Variants of an antibody Fv against a Rhodococcus DUF4185 domain-containing protein

The starting design is an antibody Fv that sits with loops from both chains against strands and neighbouring loops of its target, a DUF4185 domain-containing protein from Rhodococcus. All structures and binding outcomes here are computed, and none comes from an experiment.

Target: MSVQFLGGEFVMLYGNEANGTIEMRTSARPEGPWSEARVLVPHREIGGLYAPFIHPWSTDTDLYFTASRWGDYNVILLRTTLS

Starting design: VH: EVQLVQSGAEVKKPGSSVKVSCKASGGNFKDYLFSWVRQAPGQGLEWMGGIVPVFYKANYAQKFQGRVTITADESTSTAYMELSSLRSEDTAVYYCARLDVFLEDSSVSWGQGTLVTVSS VL: NFMLTQPHSVSESPGKTVTISCTRSSGNSHYSVIYWYQQRPGSAPTTVIYRGNKRPSGVPDRFSGSIDSSSNSASLTISGLKTEDEADYYCQSLDYIPFIAVFGGGTKLTVL

The prefixes H: and L: mark the binder's heavy and light chains, and unprefixed residues belong to the target. Numbering is sequential along each chain.

In CDR-H2, H:F55 lies against W57, Y64 and R79, and H:K57 against W57. In CDR-H3, H:F102 meets L78, H:L103 meets R69 and I76, and H:E104 meets R44. On the light chain, L:Y31 rests on F53 and L:R51 hydrogen-bonds to the V75 backbone. CDR-L3 residues L:Y96, L:I97 and L:F99 together cover F53, H55 to W57, T66 and V75 to L77. Each mutant is made from and compared with the parent sequence, the best design up to that point.

(1) L:V33K puts a long, charged side chain in CDR-L1, where valine grazes N74 and V75. Predicted affinity decreases sharply. No reliable pose emerges, possibly because lysine lacks room beside this target loop.

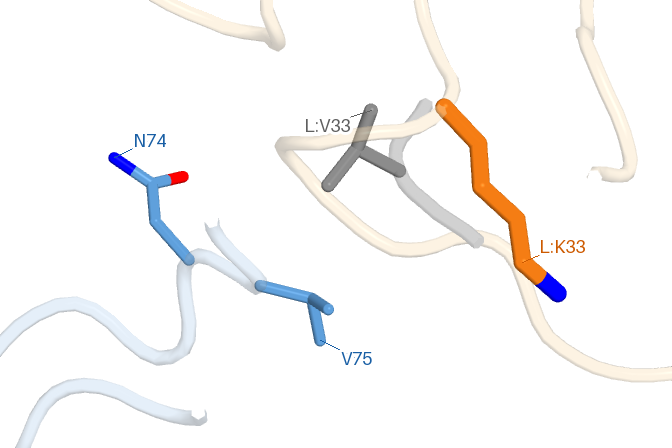
L:V33K beside N74 and V75, with the old side chain gray, the new one orange and target residues blue. These views use one predicted model apiece and draw its polar contacts as dashes; the text goes by what most predictions agree on, which may be fewer bonds.

(2) L:S32V replaces a CDR-L1 serine that brushes V75, and L:R51I replaces the CDR-L2 arginine bonded to the V75 backbone. The mutant is far inferior by the score, and its placement is uncertain. An isoleucine side chain cannot donate that hydrogen bond, although either change could be responsible.

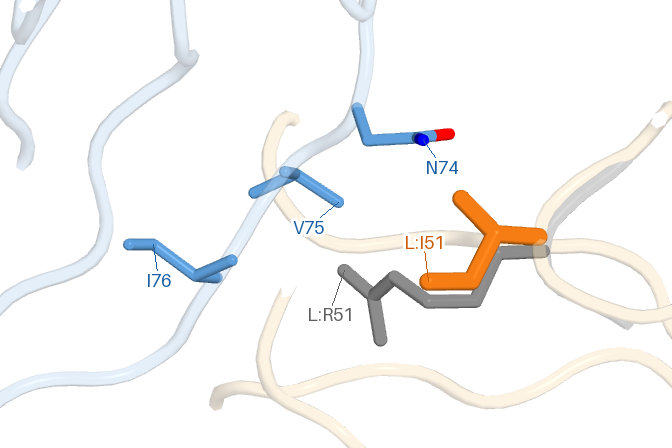
L:R51I with N74, V75 and I76, the mutant laid onto the earlier design's pose.

(3) H:F55I substitutes a branched aliphatic side chain for the CDR-H2 ring that contacts W57, Y64 and R79. The change is predicted to boost binding and enters the parent sequence. Isoleucine keeps W57 and Y64 while giving up R79, suggesting that a smaller hydrophobic group fits this aromatic pair more comfortably.

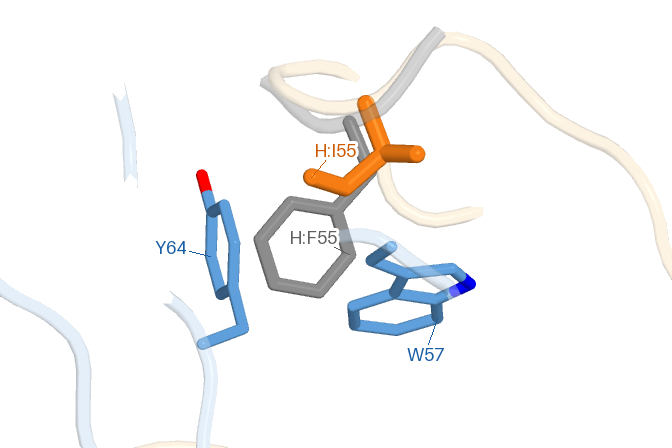
H:F55I with W57 and Y64, the old binder laid onto the new pose.

(4) H:D31E lengthens a CDR-H1 acid that forms a salt bridge with R79, while L:V33W enlarges the valine at the edge of N74 and V75. Predicted affinity decreases greatly, and no dependable pose is found. Glutamate preserves the charge, so crowding by tryptophan is a plausible cause, though it is not tested alone.

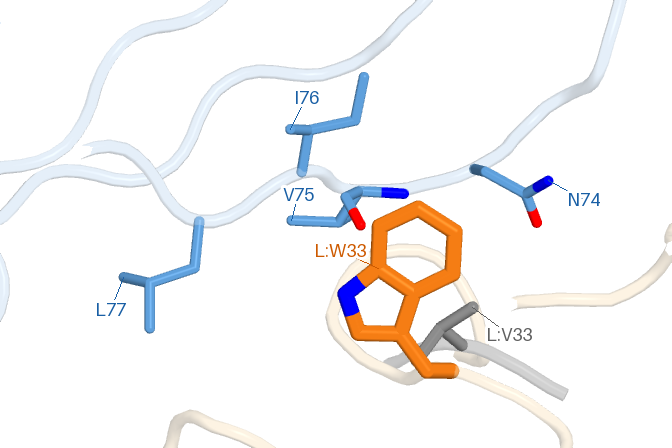
L:V33W with N74, V75, I76 and L77.

(5) L:Y96T shortens a CDR-L3 residue that lies across T66, V75, I76 and L77 and hydrogen-bonds through its backbone to H55. This is predicted to diminish binding severely. The complex has no trustworthy arrangement, probably because threonine cannot span the largely nonpolar patch that the ring covers.

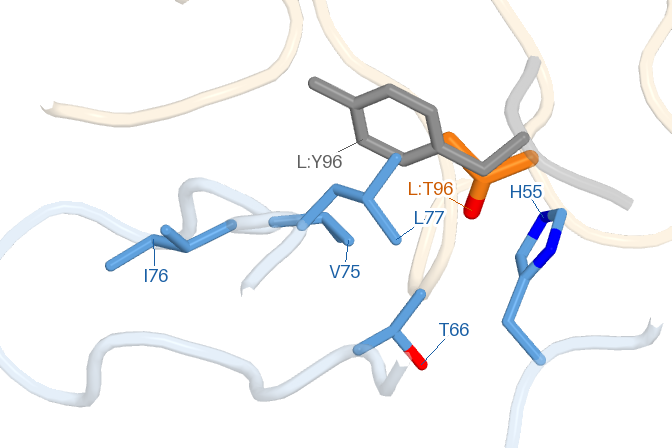
L:Y96T with H55, T66, V75, I76 and L77.

(6) H:L103Y replaces a CDR-H3 leucine that has no persistent contact in the current parent sequence, and L:H30G removes a CDR-L1 side chain that skims S68 and V75. Predicted affinity increases, and both changes are carried forward. H:Y103 lies against R44, I46 and I76 and hydrogen-bonds to R69, while L:G30 only brushes V75. A ring with a polar tip plausibly suits this mixed surface, but the glycine may also contribute.

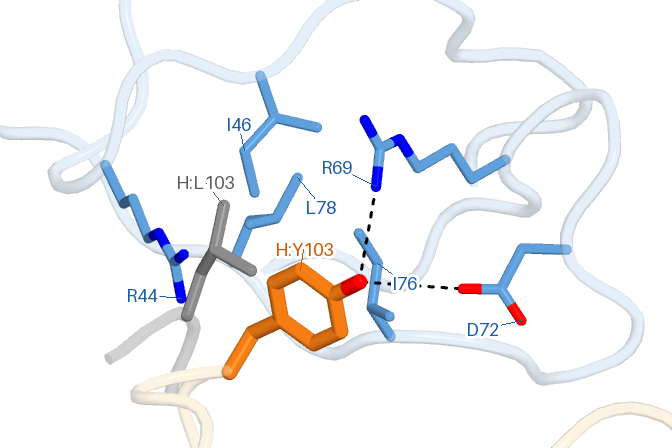
H:L103Y with R44, I46, R69, D72, I76 and L78.

(7) L:V33L adds one carbon to the valine that lightly touches N74 and V75. By the score, the mutant is far inferior, and it yields no reliable pose. Since leucine adds no charge, size or shape is the likely difficulty, as it may be for lysine and tryptophan here.

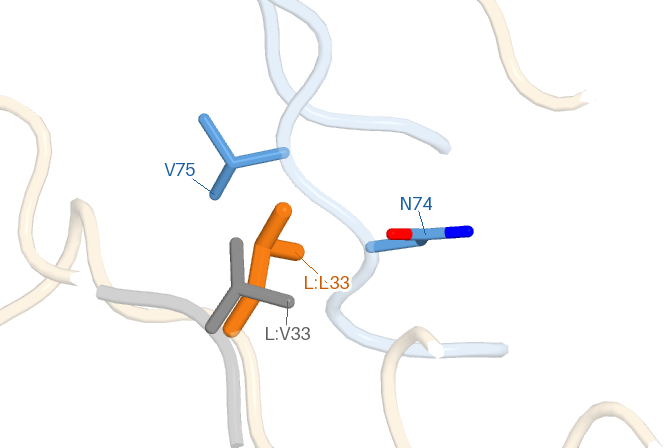
L:V33L with N74 and V75.

(8) H:V101I extends a CDR-H3 valine resting on W57, and L:I97W enlarges the CDR-L3 isoleucine set against F53, H55 and P56. The pair is predicted to diminish binding greatly. The new contacts cannot be assigned with confidence. An indole may be too bulky for this target loop, but the two changes are not separated.

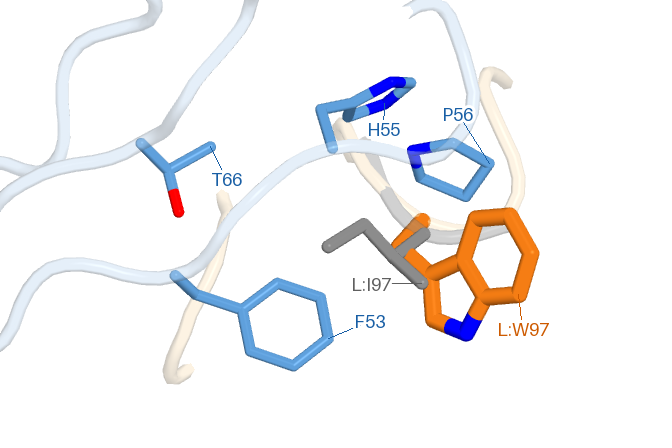
L:I97W with F53, H55, P56 and T66.

(9) H:F102W alters a CDR-H3 residue that now contacts H43, W57, Y64, L77 and R79, with a backbone hydrogen bond to H43. It comes with L:F99L, which replaces a CDR-L3 ring lying on W57. Predicted affinity decreases steeply, leaving the pose unresolved. Overfilling the first site, losing aromatic contact at the second, or both could explain this.

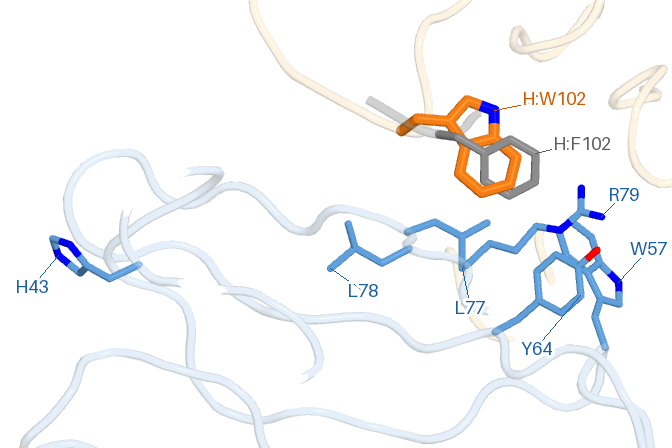
H:F102W with H43, W57, Y64, L77, L78 and R79.

(10) L:G30W adds an indole where glycine grazes V75, and L:Y96V removes the ring covering T66 and V75 to L77 from a residue whose backbone bonds to H55. The result is far inferior by the score and has no credible pose. Valine, like threonine, is probably too short for this patch, although the tryptophan may carry its own cost.

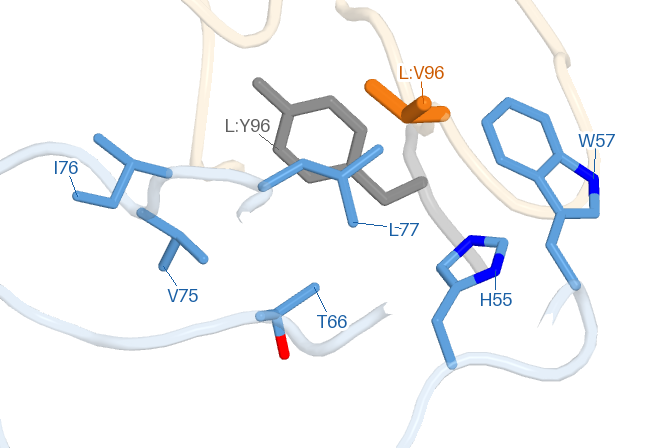
L:Y96V with H55, W57, T66, V75, I76 and L77, the mutant laid onto the earlier design's pose.

(11) H:V52P introduces proline at a CDR-H2 position touching W57, while L:P98T removes a CDR-L3 proline with no lasting target contact. Predicted affinity increases greatly, and both changes join the parent sequence. H:P52 stays on W57, and L:T98 still makes no consistent contact. Nearby, H:P53 gains W57 and H:V54 gains W57 and Y64, whereas H:I55 loses Y64 and L:Y96 loses T66 and I76. Proline restricts the backbone, so the benefit may come from reshaping either loop or both.

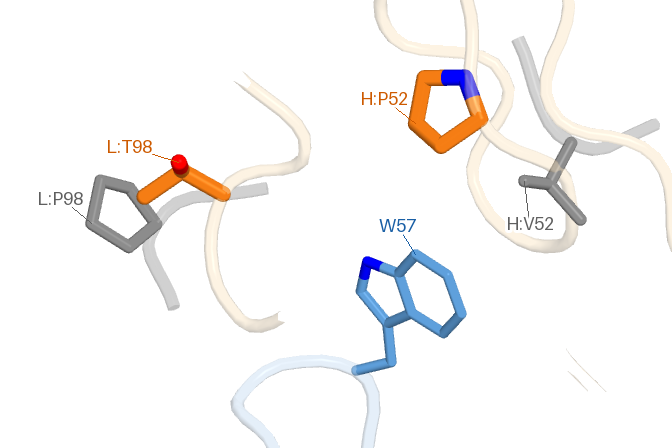
H:V52P and L:P98T with W57.

(12) L:F99W enlarges the CDR-L3 ring that rests on W57. The change is predicted to diminish binding. Tryptophan keeps W57 and reaches L77, while H:Y103 picks up I46, I76 and a backbone-to-backbone hydrogen bond with L77. However, H:E104 loses its salt bridge to R69, and L:R51 loses its packing against N74 and its bond to the V75 backbone. The extra bulk appears to displace interactions worth more than those it adds.

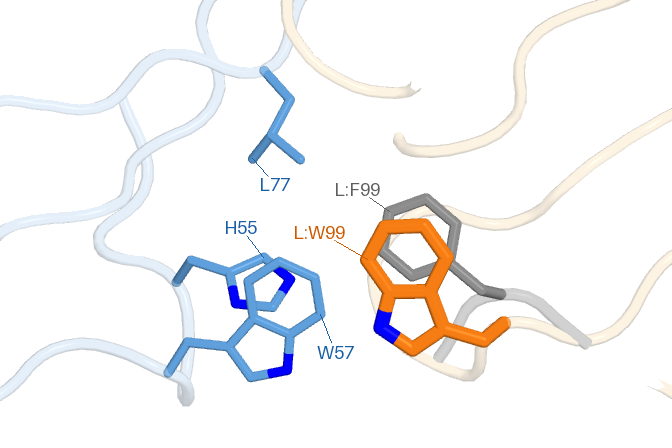
L:F99W with H55, W57 and L77.

(13) L:R51Y replaces the arginine that lies against N74, bonds to it through its own backbone and donates a hydrogen bond to the V75 backbone. Alongside it, L:F99Q puts an amide in place of the ring on W57. Predicted affinity decreases sharply, and the pose shifts. L:Y51 keeps the N74 bond but now meets I76 and bonds to the L77 backbone, while L:Q99 still touches W57. The salt bridge from H:E104 to R69 and the backbone bond from L:I97 to H55 disappear, suggesting that the shift is costly for both chains.

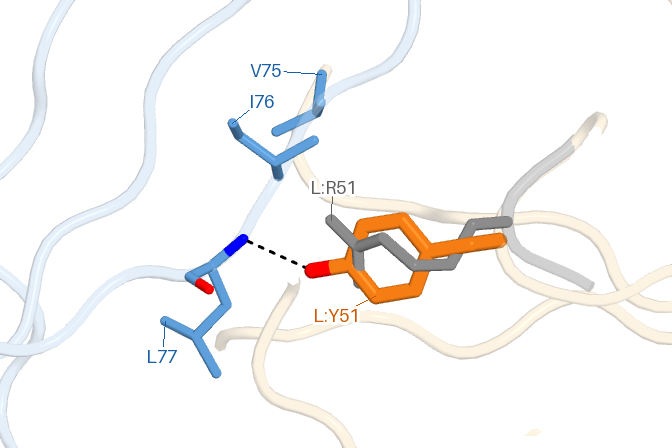
L:R51Y with V75, I76 and L77, the old binder laid onto the new pose.

(14) H:E104D shortens the CDR-H3 acid that pairs with R44 and R69, and L:Y31G removes the CDR-L1 ring lying on F53. This mutant is inferior by the score. Aspartate retains R69 and touches I76 but no longer bridges to R44, while glycine merely brushes V75. Either the shorter reach or the missing aromatic contact could account for the decline.

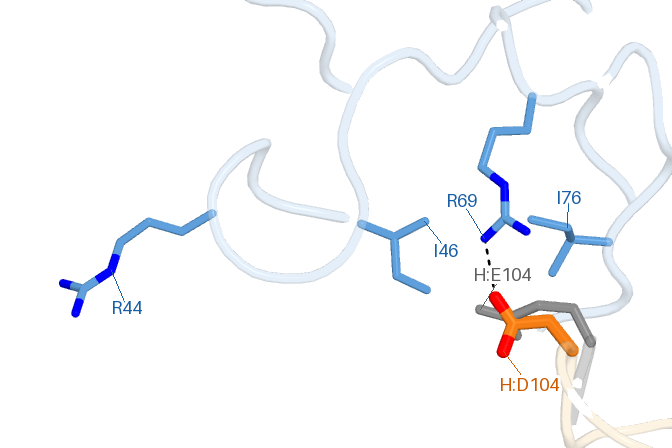
H:E104D with R44, I46, R69 and I76.

(15) H:D31S removes the charge paired with R79, and L:V33T places a hydroxyl where valine now rests against N74. Together they are predicted to diminish binding. Threonine hydrogen-bonds to N74, but serine holds no stable contact. The lost salt bridge may outweigh the new bond, though the effect of threonine alone is unknown.

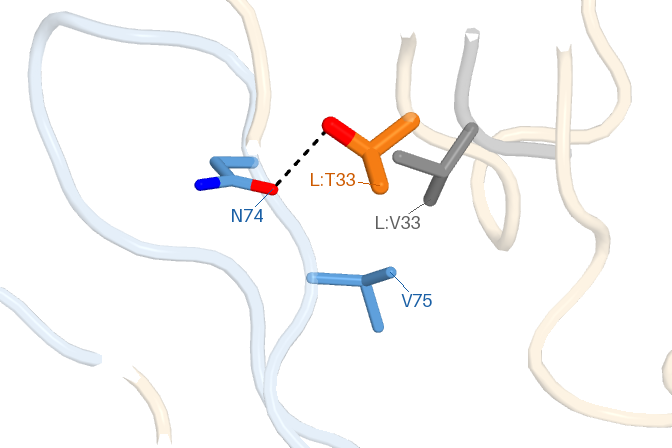
L:V33T with N74 and V75.

(16) H:F102Y adds a hydroxyl to the residue set among H43, W57, Y64, L77 and R79. Predicted affinity decreases. Tyrosine keeps Y64, L77 and R79 but loses W57 and H43, including the backbone hydrogen bond. As the tryptophan mutant also suggests, this site seems poorly suited to a ring larger or more polar than phenylalanine's.

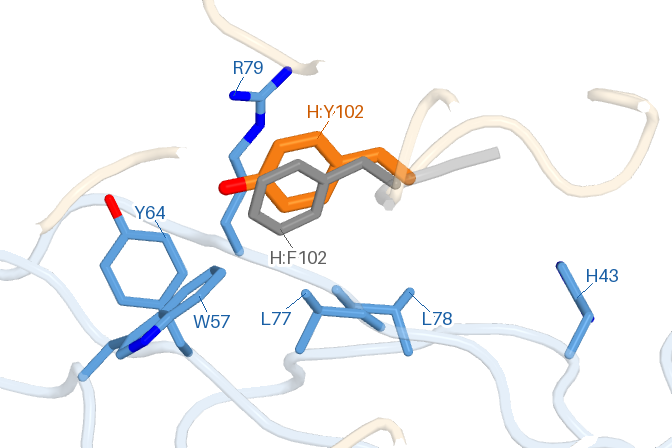
H:F102Y with H43, W57, Y64, L77, L78 and R79.

The best design overall is mutant 11, which carries H:V52P, H:F55I, H:L103Y, L:H30G and L:P98T. It is far superior to the starting design by the score, and its interface is predicted with confidence.

Final design: VH: EVQLVQSGAEVKKPGSSVKVSCKASGGNFKDYLFSWVRQAPGQGLEWMGGIPPVIYKANYAQKFQGRVTITADESTSTAYMELSSLRSEDTAVYYCARLDVFYEDSSVSWGQGTLVTVSS VL: NFMLTQPHSVSESPGKTVTISCTRSSGNSGYSVIYWYQQRPGSAPTTVIYRGNKRPSGVPDRFSGSIDSSSNSASLTISGLKTEDEADYYCQSLDYITFIAVFGGGTKLTVL

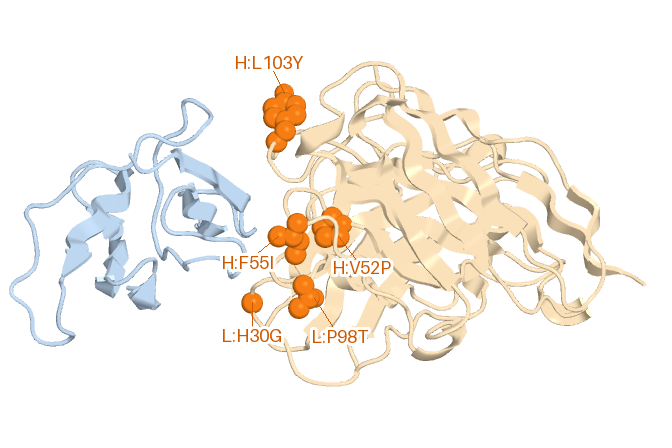
The whole final complex, with the target pale blue, the binder pale orange and side chains that differ from the start as orange spheres.

Against this target, the predictions favor compact hydrophobic residues at H:52 to H:55 over W57 and Y64, with phenylalanine at H:102 and L:99. They favor tyrosine at L:96 beside V75, and the best design keeps L:Y31 and L:I97 against F53. Around these nonpolar contacts, it places H:D31 at R79, H:Y103 at R44, the long acid H:E104 between R44 and R69, and L:R51 at the V75 backbone. The evidence for these polar residues, and for H:P52, L:Y31 and L:I97, comes only from paired changes.

The predictions disfavor side chains larger than valine at L:33, short ones at L:96, and added bulk at H:102, L:99 and possibly L:97. They tend to reward a close fit that preserves the surrounding salt bridges and backbone hydrogen bonds over a larger side chain that gains contacts at their expense.